Nanobody edits against a RelE family toxin

The target was a RelE family toxin from a type II toxin-antitoxin system of Actinomycetes.

Target sequence: MSRFELVRSTTFDKRIRQLDRQVQRRVLVALYELVQLPDPTARLKPLRHSKAGLWRLRVGDYRVIVSVQNSELTVIAIDVGHRSNIYD

Starting nanobody, numbered sequentially along the chain: QVQLQESGGGLVQAGGSLRLSCVASGRDFSKEDFVWFRQAPGKERKFVAAILPNLPVPAESVKGRFTISRDNAKNTVHLQMNSLKPEDTAVYYCHSNEVNSPKHYWGKGTQVTVSS

Modelled complex:
Amino acid sequence: MSRFELVRSTTFDKRIRQLDRQVQRRVLVALYELVQLPDPTARLKPLRHSKAGLWRLRVGDYRVIVSVQNSELTVIAIDVGHRSNIYD
Amino acid sequence: QVQLQESGGGLVQAGGSLRLSCVASGRDFSKEDFVWFRQAPGKERKFVAAILPNLPVPAESVKGRFTISRDNAKNTVHLQMNSLKPEDTAVYYCHSNEVNSPKHYWGKGTQVTVSS
């Protein structure tokens, strides 16, 4: 029964606490729903250039930067912010 | 060593309520999240609700009916389930993971059965 686990980085935890509580809930719901998918990348956009190898999850006007570790079945939430303030 | 133990499951009529508990032991869990998952027979395990140190995060499908809470002094997490429906029938699992680590802990589960 292959399922991904969610790991939150310290950067992500610091940044998410700065958001409105309603936004925090929407982001976390989206992340927990993401890791239930057999292939989390189905809802992700790959990042390019200096962020190549990472992925982006869109949650309304917010973006979550994630790493998908297929061998460990782990999604790492690395960073979160408003689309105008976060690299895409 | 690290152990999560669920309790509070049982058989209940539709519209009823149950309160699940998850007691964590073997380390300090005060800064970690806890997650309730459920798994119905023949179905995939599904997210029900999470609680970070001070933020409850219910899934949309249970929002307004289920409330997650925690008591850090007792390393205990609760899931208050109201207005139960037959589709809530499942084994409910408590899960915890360390911040910034792939380490995860699972309980053995507690059965919830909602009859019509």

All structures and outcomes here were computed, and none was measured in an experiment.

The first variant carried p.Asn100Gly in CDR3 and was predicted to bind far better than the starting design. Binder Asn100 had formed a backbone-to-backbone hydrogen bond with Arg8, on a strand of the target. Gly100 kept that bond, while binder Asn97 lost its bond to the backbone of target Leu6, so added contacts did not explain the gain. Glycine may have let the loop meet the strand with less strain or crowding. This variant became the template, the design on which further edits were made.

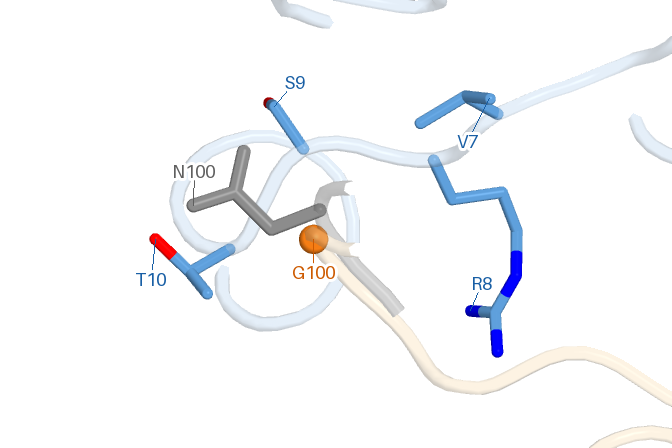
The p.Asn100Gly edit beside target Val7, Arg8, Ser9 and Thr10, with the old side chain in gray, the new in orange and target residues in blue. Only one of the repeated predictions is pictured each time, with dashes for its possible hydrogen bonds; some don't hold up in repeat predictions, and the text doesn't count them.

The variant with p.Val35Phe in CDR1 and p.Leu55Val in CDR2 was expected to bind much less avidly than the template. Binder Val35 had rested against target Tyr32, and binder Leu55 against target Arg21, Gln24 and Arg25. The variant could not be placed reliably on the target. Phenylalanine may have been too bulky, or valine too short, but the pair did not separate these possibilities.

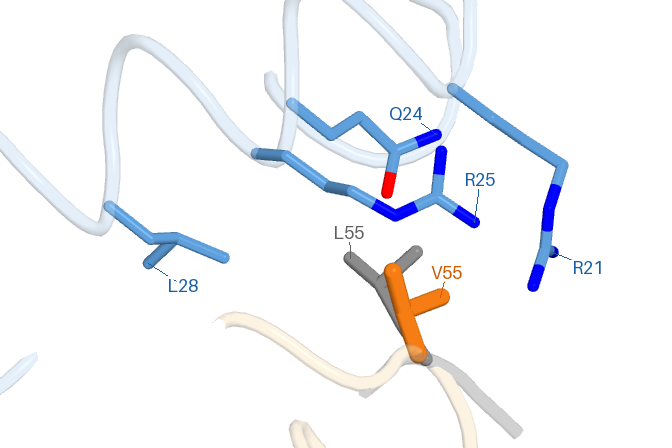
The p.Leu55Val edit laid onto the earlier design's pose, with target Arg21, Gln24, Arg25 and Leu28.

For p.Pro56Ser with p.Pro58Trp, both in CDR2, the prediction was far weaker binding. Binder Ser56 kept proline's backbone hydrogen bond to target Arg25. Binder Pro58 had only grazed target Val29, and tryptophan did little more, brushing Arg25 and Val29. Binder Val57 even gained packing against target Arg25 and Tyr32. The contacts therefore did not account for the decline, and neither edit was kept.

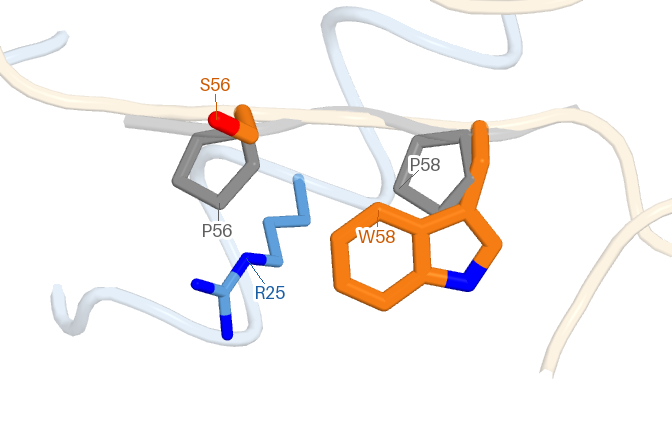
The p.Pro56Ser and p.Pro58Trp edits, with target Arg25.

The binder with p.Val57Gly was predicted to hold the target much less tightly than the template. In CDR2, Val57 had packed against Leu28 and Val29, two nonpolar residues on a target helix, and without it no dependable pose emerged. Glycine has no side chain to cover such a surface and also loosens the backbone, either of which could explain the loss.

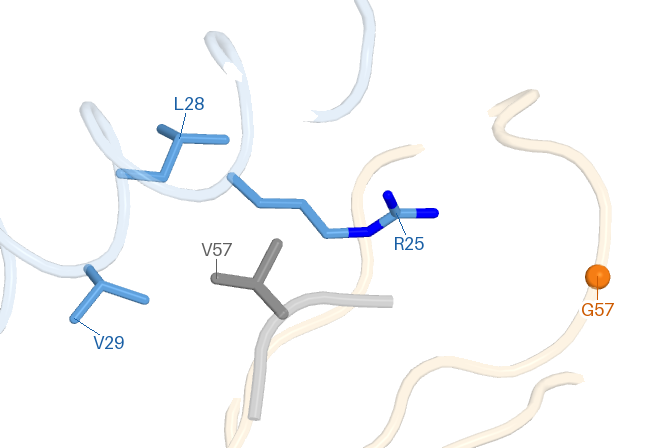
The p.Val57Gly edit laid onto the earlier design's pose, with target Arg25, Leu28 and Val29.

The p.Gly100Ala edit was classed as strongly reducing predicted affinity. Binder Gly100 had bonded through its backbone to target Arg8, whereas the alanine variant had no trustworthy placement. Alanine adds only a methyl group, which suggested that this part of CDR3 had very little room or needed backbone angles that glycine adopts most easily.

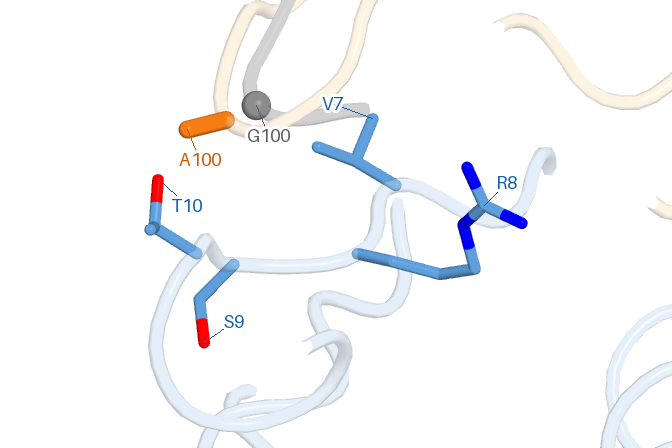
The p.Gly100Ala edit, with target Val7, Arg8, Ser9 and Thr10.

Next to the template, the variant with p.Pro56Arg and p.Val99Ala was modelled as binding far worse. Binder Pro56 had made a backbone hydrogen bond to target Arg25, and Val99 in CDR3 had lain against target Arg8, Thr10 and Asp13. The new complex was too uncertain to interpret. Arginine may have been repelled by target Arg25, and alanine would offer less packing surface than valine, but neither edit could be blamed alone.

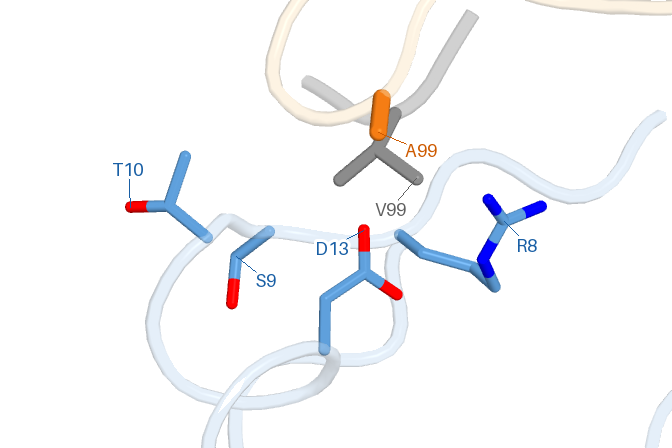
The p.Val99Ala edit, with target Arg8, Ser9, Thr10 and Asp13.

The p.Ala50Leu variant was expected to bind much less avidly than the template. Ala50, in CDR2, had packed against target Tyr32, as had binder Val35 and Phe47. With leucine there, no reliable pose was found. The tyrosine ring was probably already closely surrounded, so a larger hydrophobic side chain may have obstructed it.

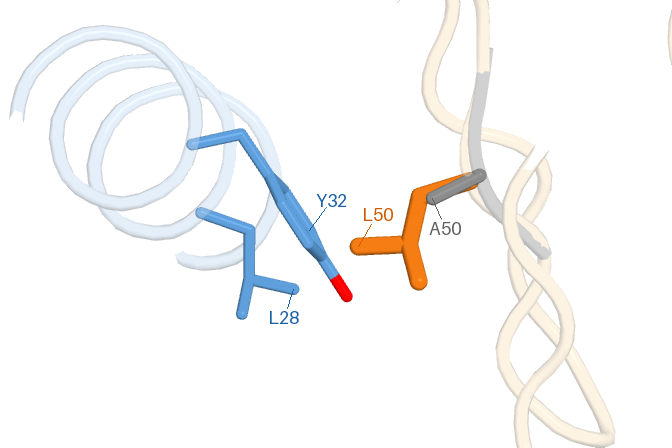
The p.Ala50Leu edit laid onto the earlier design's pose, with target Leu28 and Tyr32.

For p.Glu98Met with p.Pro102Tyr, both in CDR3, the prediction was better binding. Binder residue 98 had no consistent contact with the target as either glutamate or methionine. Binder Pro102 had just reached target Val7, whereas Tyr102 packed against Val7, Thr74 and Ile76. A broad aromatic ring suits such a largely nonpolar strand surface, making tyrosine the likelier contributor, although the edits were not tested separately. Both were carried into the new template, alongside Gly100.

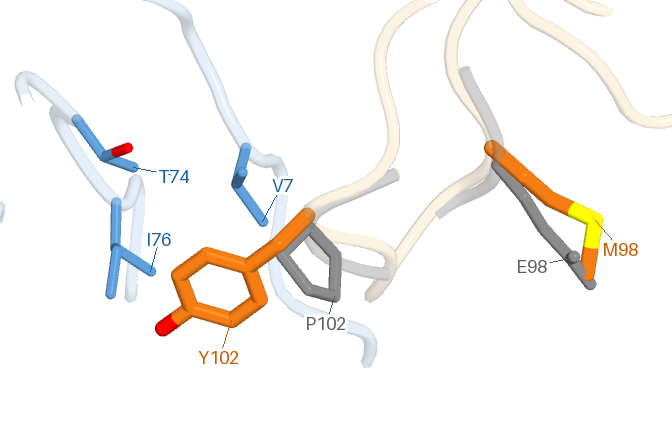
The p.Pro102Tyr and p.Glu98Met edits, with target Val7, Thr74 and Ile76.

The binder with p.Leu55Ser and p.Val99Ala was predicted to bind far less avidly than this template. Binder Leu55 had packed against target Arg21, Gln24 and Arg25, and binder Val99 against target Arg8, Thr10 and Asp13. The variant gave no credible pose. Long polar side chains have carbon-rich stems that a hydrophobic partner can cover, and shrinking both binder residues plausibly gave up that packing. Their separate shares remained unknown.

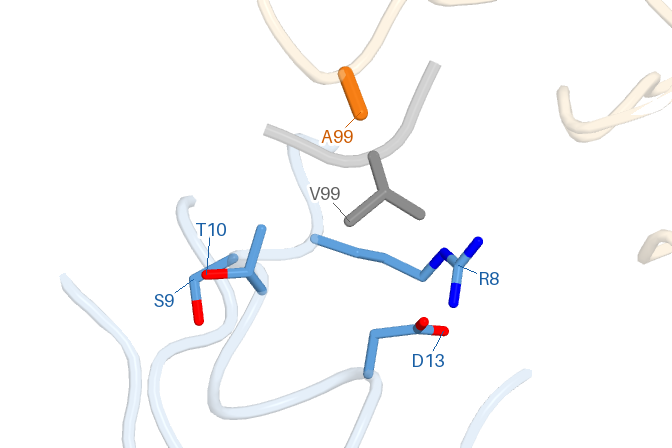
The p.Val99Ala edit laid onto the earlier design's pose, with target Arg8, Ser9, Thr10 and Asp13.

The p.Gly100Asp edit brought a large drop in predicted affinity. The backbone bond from binder Gly100 to target Arg8 gave way to an uncertain placement. A negative charge might seem suitable near an arginine, but asparagine, alanine and aspartate had now all fared much worse than glycine. The likely common problem was having a side chain here at all.

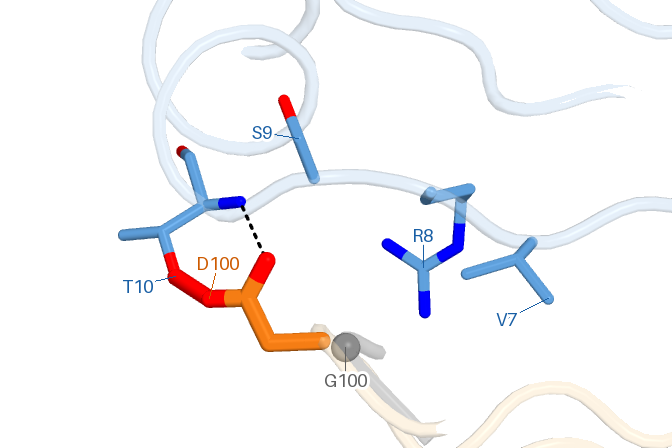
The p.Gly100Asp edit, with target Val7, Arg8, Ser9 and Thr10.

Compared with the template, the variant with p.Leu55Ile and p.Pro58Tyr was predicted to bind far worse. Binder Leu55 had lain along target Arg21, Gln24 and Arg25, while binder Pro58 made only glancing contact with target Val29. The variant could not be positioned with confidence. One edit reshaped a packing side chain and the other removed a backbone restraint, so either might have disturbed CDR2.

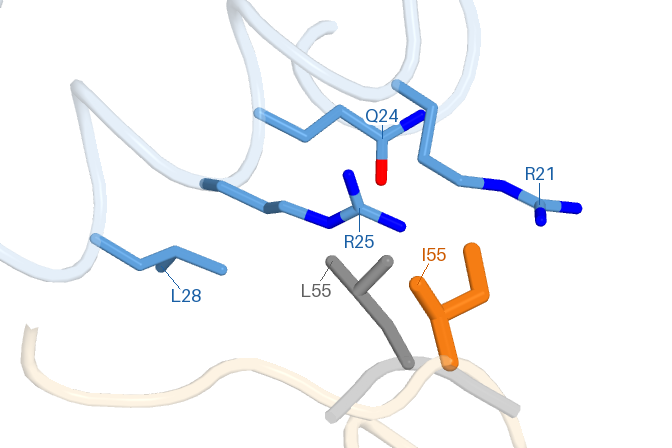
The p.Leu55Ile edit, with target Arg21, Gln24, Arg25 and Leu28.

The variant with p.Leu55Ile alone was expected to bind much less avidly than the template. Leucine's packing against target Arg21, Gln24 and Arg25 again gave way to an unreliable pose. Isoleucine matches leucine in size and is similarly hydrophobic, but branches closer to the backbone, so shape appeared to matter. This fitted the earlier pairs containing valine or serine at 55. It also meant that the preceding loss could not be pinned on binder Tyr58.

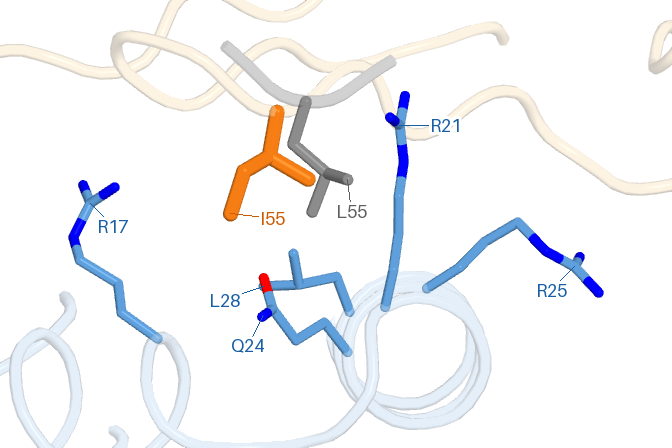
The p.Leu55Ile edit, with target Arg17, Arg21, Gln24, Arg25 and Leu28.

For p.Pro56Ser alone, the prediction was essentially no difference, and the template kept proline. Binder Ser56 preserved the hydrogen bond to target Arg25, as a backbone interaction allows. In the binder's framework, Tyr93 gained packing against target Met1 while Glu44 lost it. Since serine was tolerated, the earlier loss with p.Pro56Ser and p.Pro58Trp probably came from tryptophan, alone or in combination with serine.

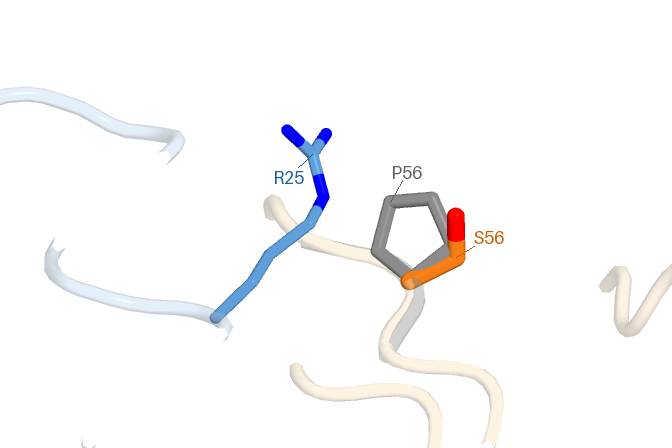
The p.Pro56Ser edit, with target Arg25.

The binder with p.Asn54Gly, in CDR2, was predicted to bind about as avidly as the template. Both asparagine and glycine made a backbone hydrogen bond to target Arg21, so the asparagine side chain appeared dispensable. Binder Pro53 gained a backbone bond to target Arg17, but this brought no clear advantage and the edit was not kept.

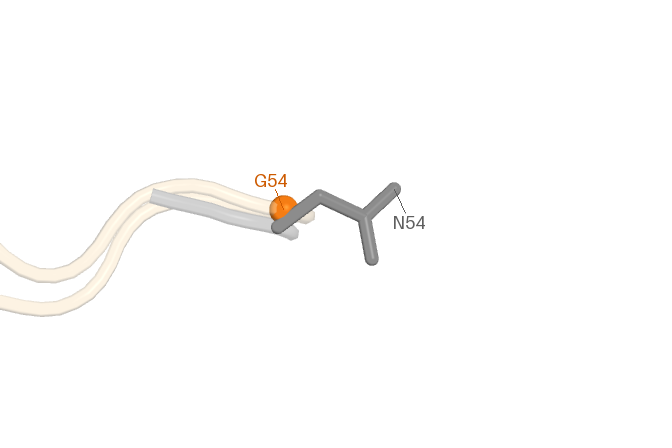
The p.Asn54Gly edit, with no target residue near enough to be drawn.

The p.Asp33Asn edit in CDR1 was classed as sharply lowering predicted affinity. Binder Asp33 had formed a salt bridge with target Arg8, whereas Asn33 merely packed against it. Binder Leu52 also lost its packing on target Arg8, binder Tyr102 its packing on target Ile76, and binder Trp106 its hydrogen bond to target Glu5. Asparagine has nearly the shape of aspartate without the charge, which suggested that the salt bridge helped to seat the wider interface.

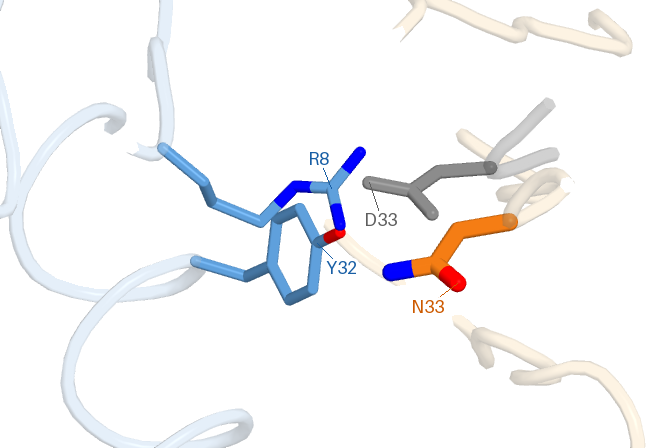
The p.Asp33Asn edit, with target Arg8 and Tyr32.

Next to the template, the p.Ser101Gln variant was modelled as binding far worse. Serine and glutamine at this CDR3 position each made only marginal contact with target Val7, and binder His104 gained a hydrogen bond to target Glu5. These contacts did not explain the result. The longer side chain may have altered the loop's preferred shape between binder Gly100 and Tyr102.

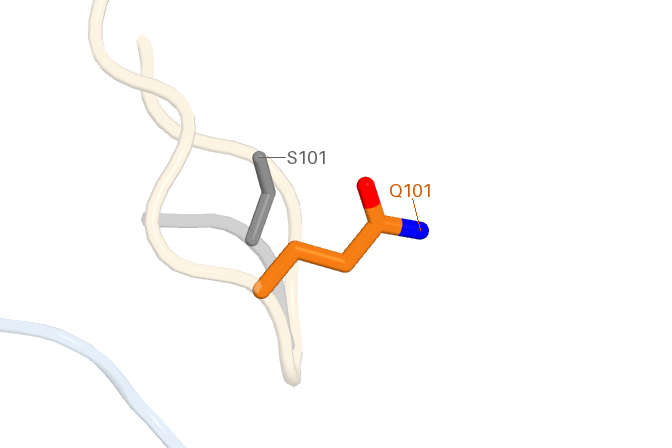
The p.Ser101Gln edit, with no target residue near enough to be drawn.

The p.Asn54Ile variant was expected to bind less avidly than the template. Binder Ile54 retained the backbone hydrogen bond to target Arg21, so the cause was not evident from the contacts. Asparagine and glycine, which had performed alike here, both readily adopt turn conformations. Isoleucine, branched near the backbone, may have suited the loop less well.

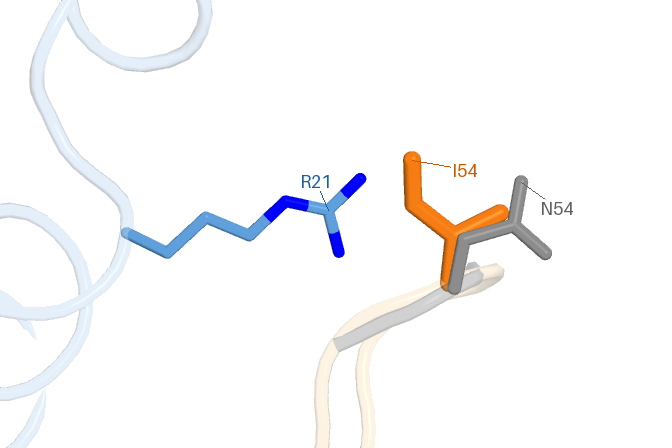
The p.Asn54Ile edit, with target Arg21.

The best design overall was the template carrying p.Glu98Met, p.Asn100Gly and p.Pro102Tyr. It had a confidently modelled interface and was predicted to bind far better than the starting nanobody.

Final sequence: QVQLQESGGGLVQAGGSLRLSCVASGRDFSKEDFVWFRQAPGKERKFVAAILPNLPVPAESVKGRFTISRDNAKNTVHLQMNSLKPEDTAVYYCHSNMVGSYKHYWGKGTQVTVSS

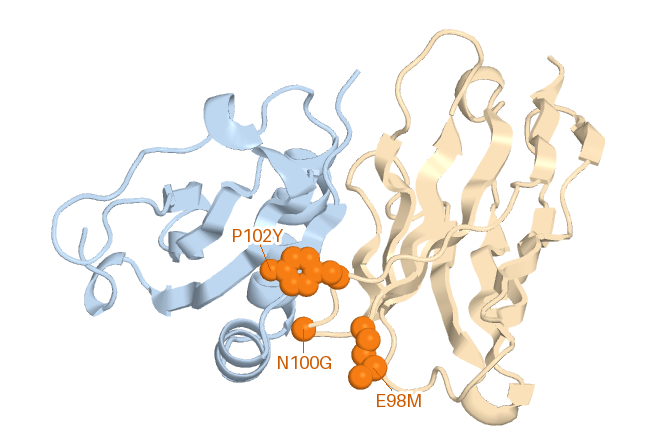
The whole final complex, with the target in pale blue, the binder in pale orange and the side chains that differ from the start as orange spheres.

Along the target's strands, the predictions favored a binder with a negative charge at 33 to pair with target Arg8, and glycine at 100 to meet that residue's backbone. They favored keeping the small Ser101, and an aromatic Tyr102 over target Val7, Thr74 and Ile76, although tyrosine was assessed only together with Met98. Binder Val99 covered target Arg8, Thr10 and Asp13, but its importance was never isolated.

Along the target's helix, the predictions favored closely fitted nonpolar side chains on the binder: leucine at 55 against target Arg21, Gln24 and Arg25, valine at 57 by target Leu28, and a small alanine at 50 beside target Tyr32. Binder positions 54 and 56 bonded through their backbones and accepted glycine and serine, respectively. Framework contacts, including binder Phe47 on target Tyr32 and the salt bridge from binder Glu44 to target Arg3, were present but not probed by edits.

The predictions argued against neutralizing binder position 33, adding a side chain at 100, enlarging 50 or 101, removing the side chain at 57, or placing isoleucine at 54 or 55. Bulky aromatics at 35 and 58 appeared only in unfavorable pairs and remained suspect. Overall, the favored binder kept its close fit around target Arg8 and Tyr32 and added bulk where a nonpolar patch had been left largely uncovered.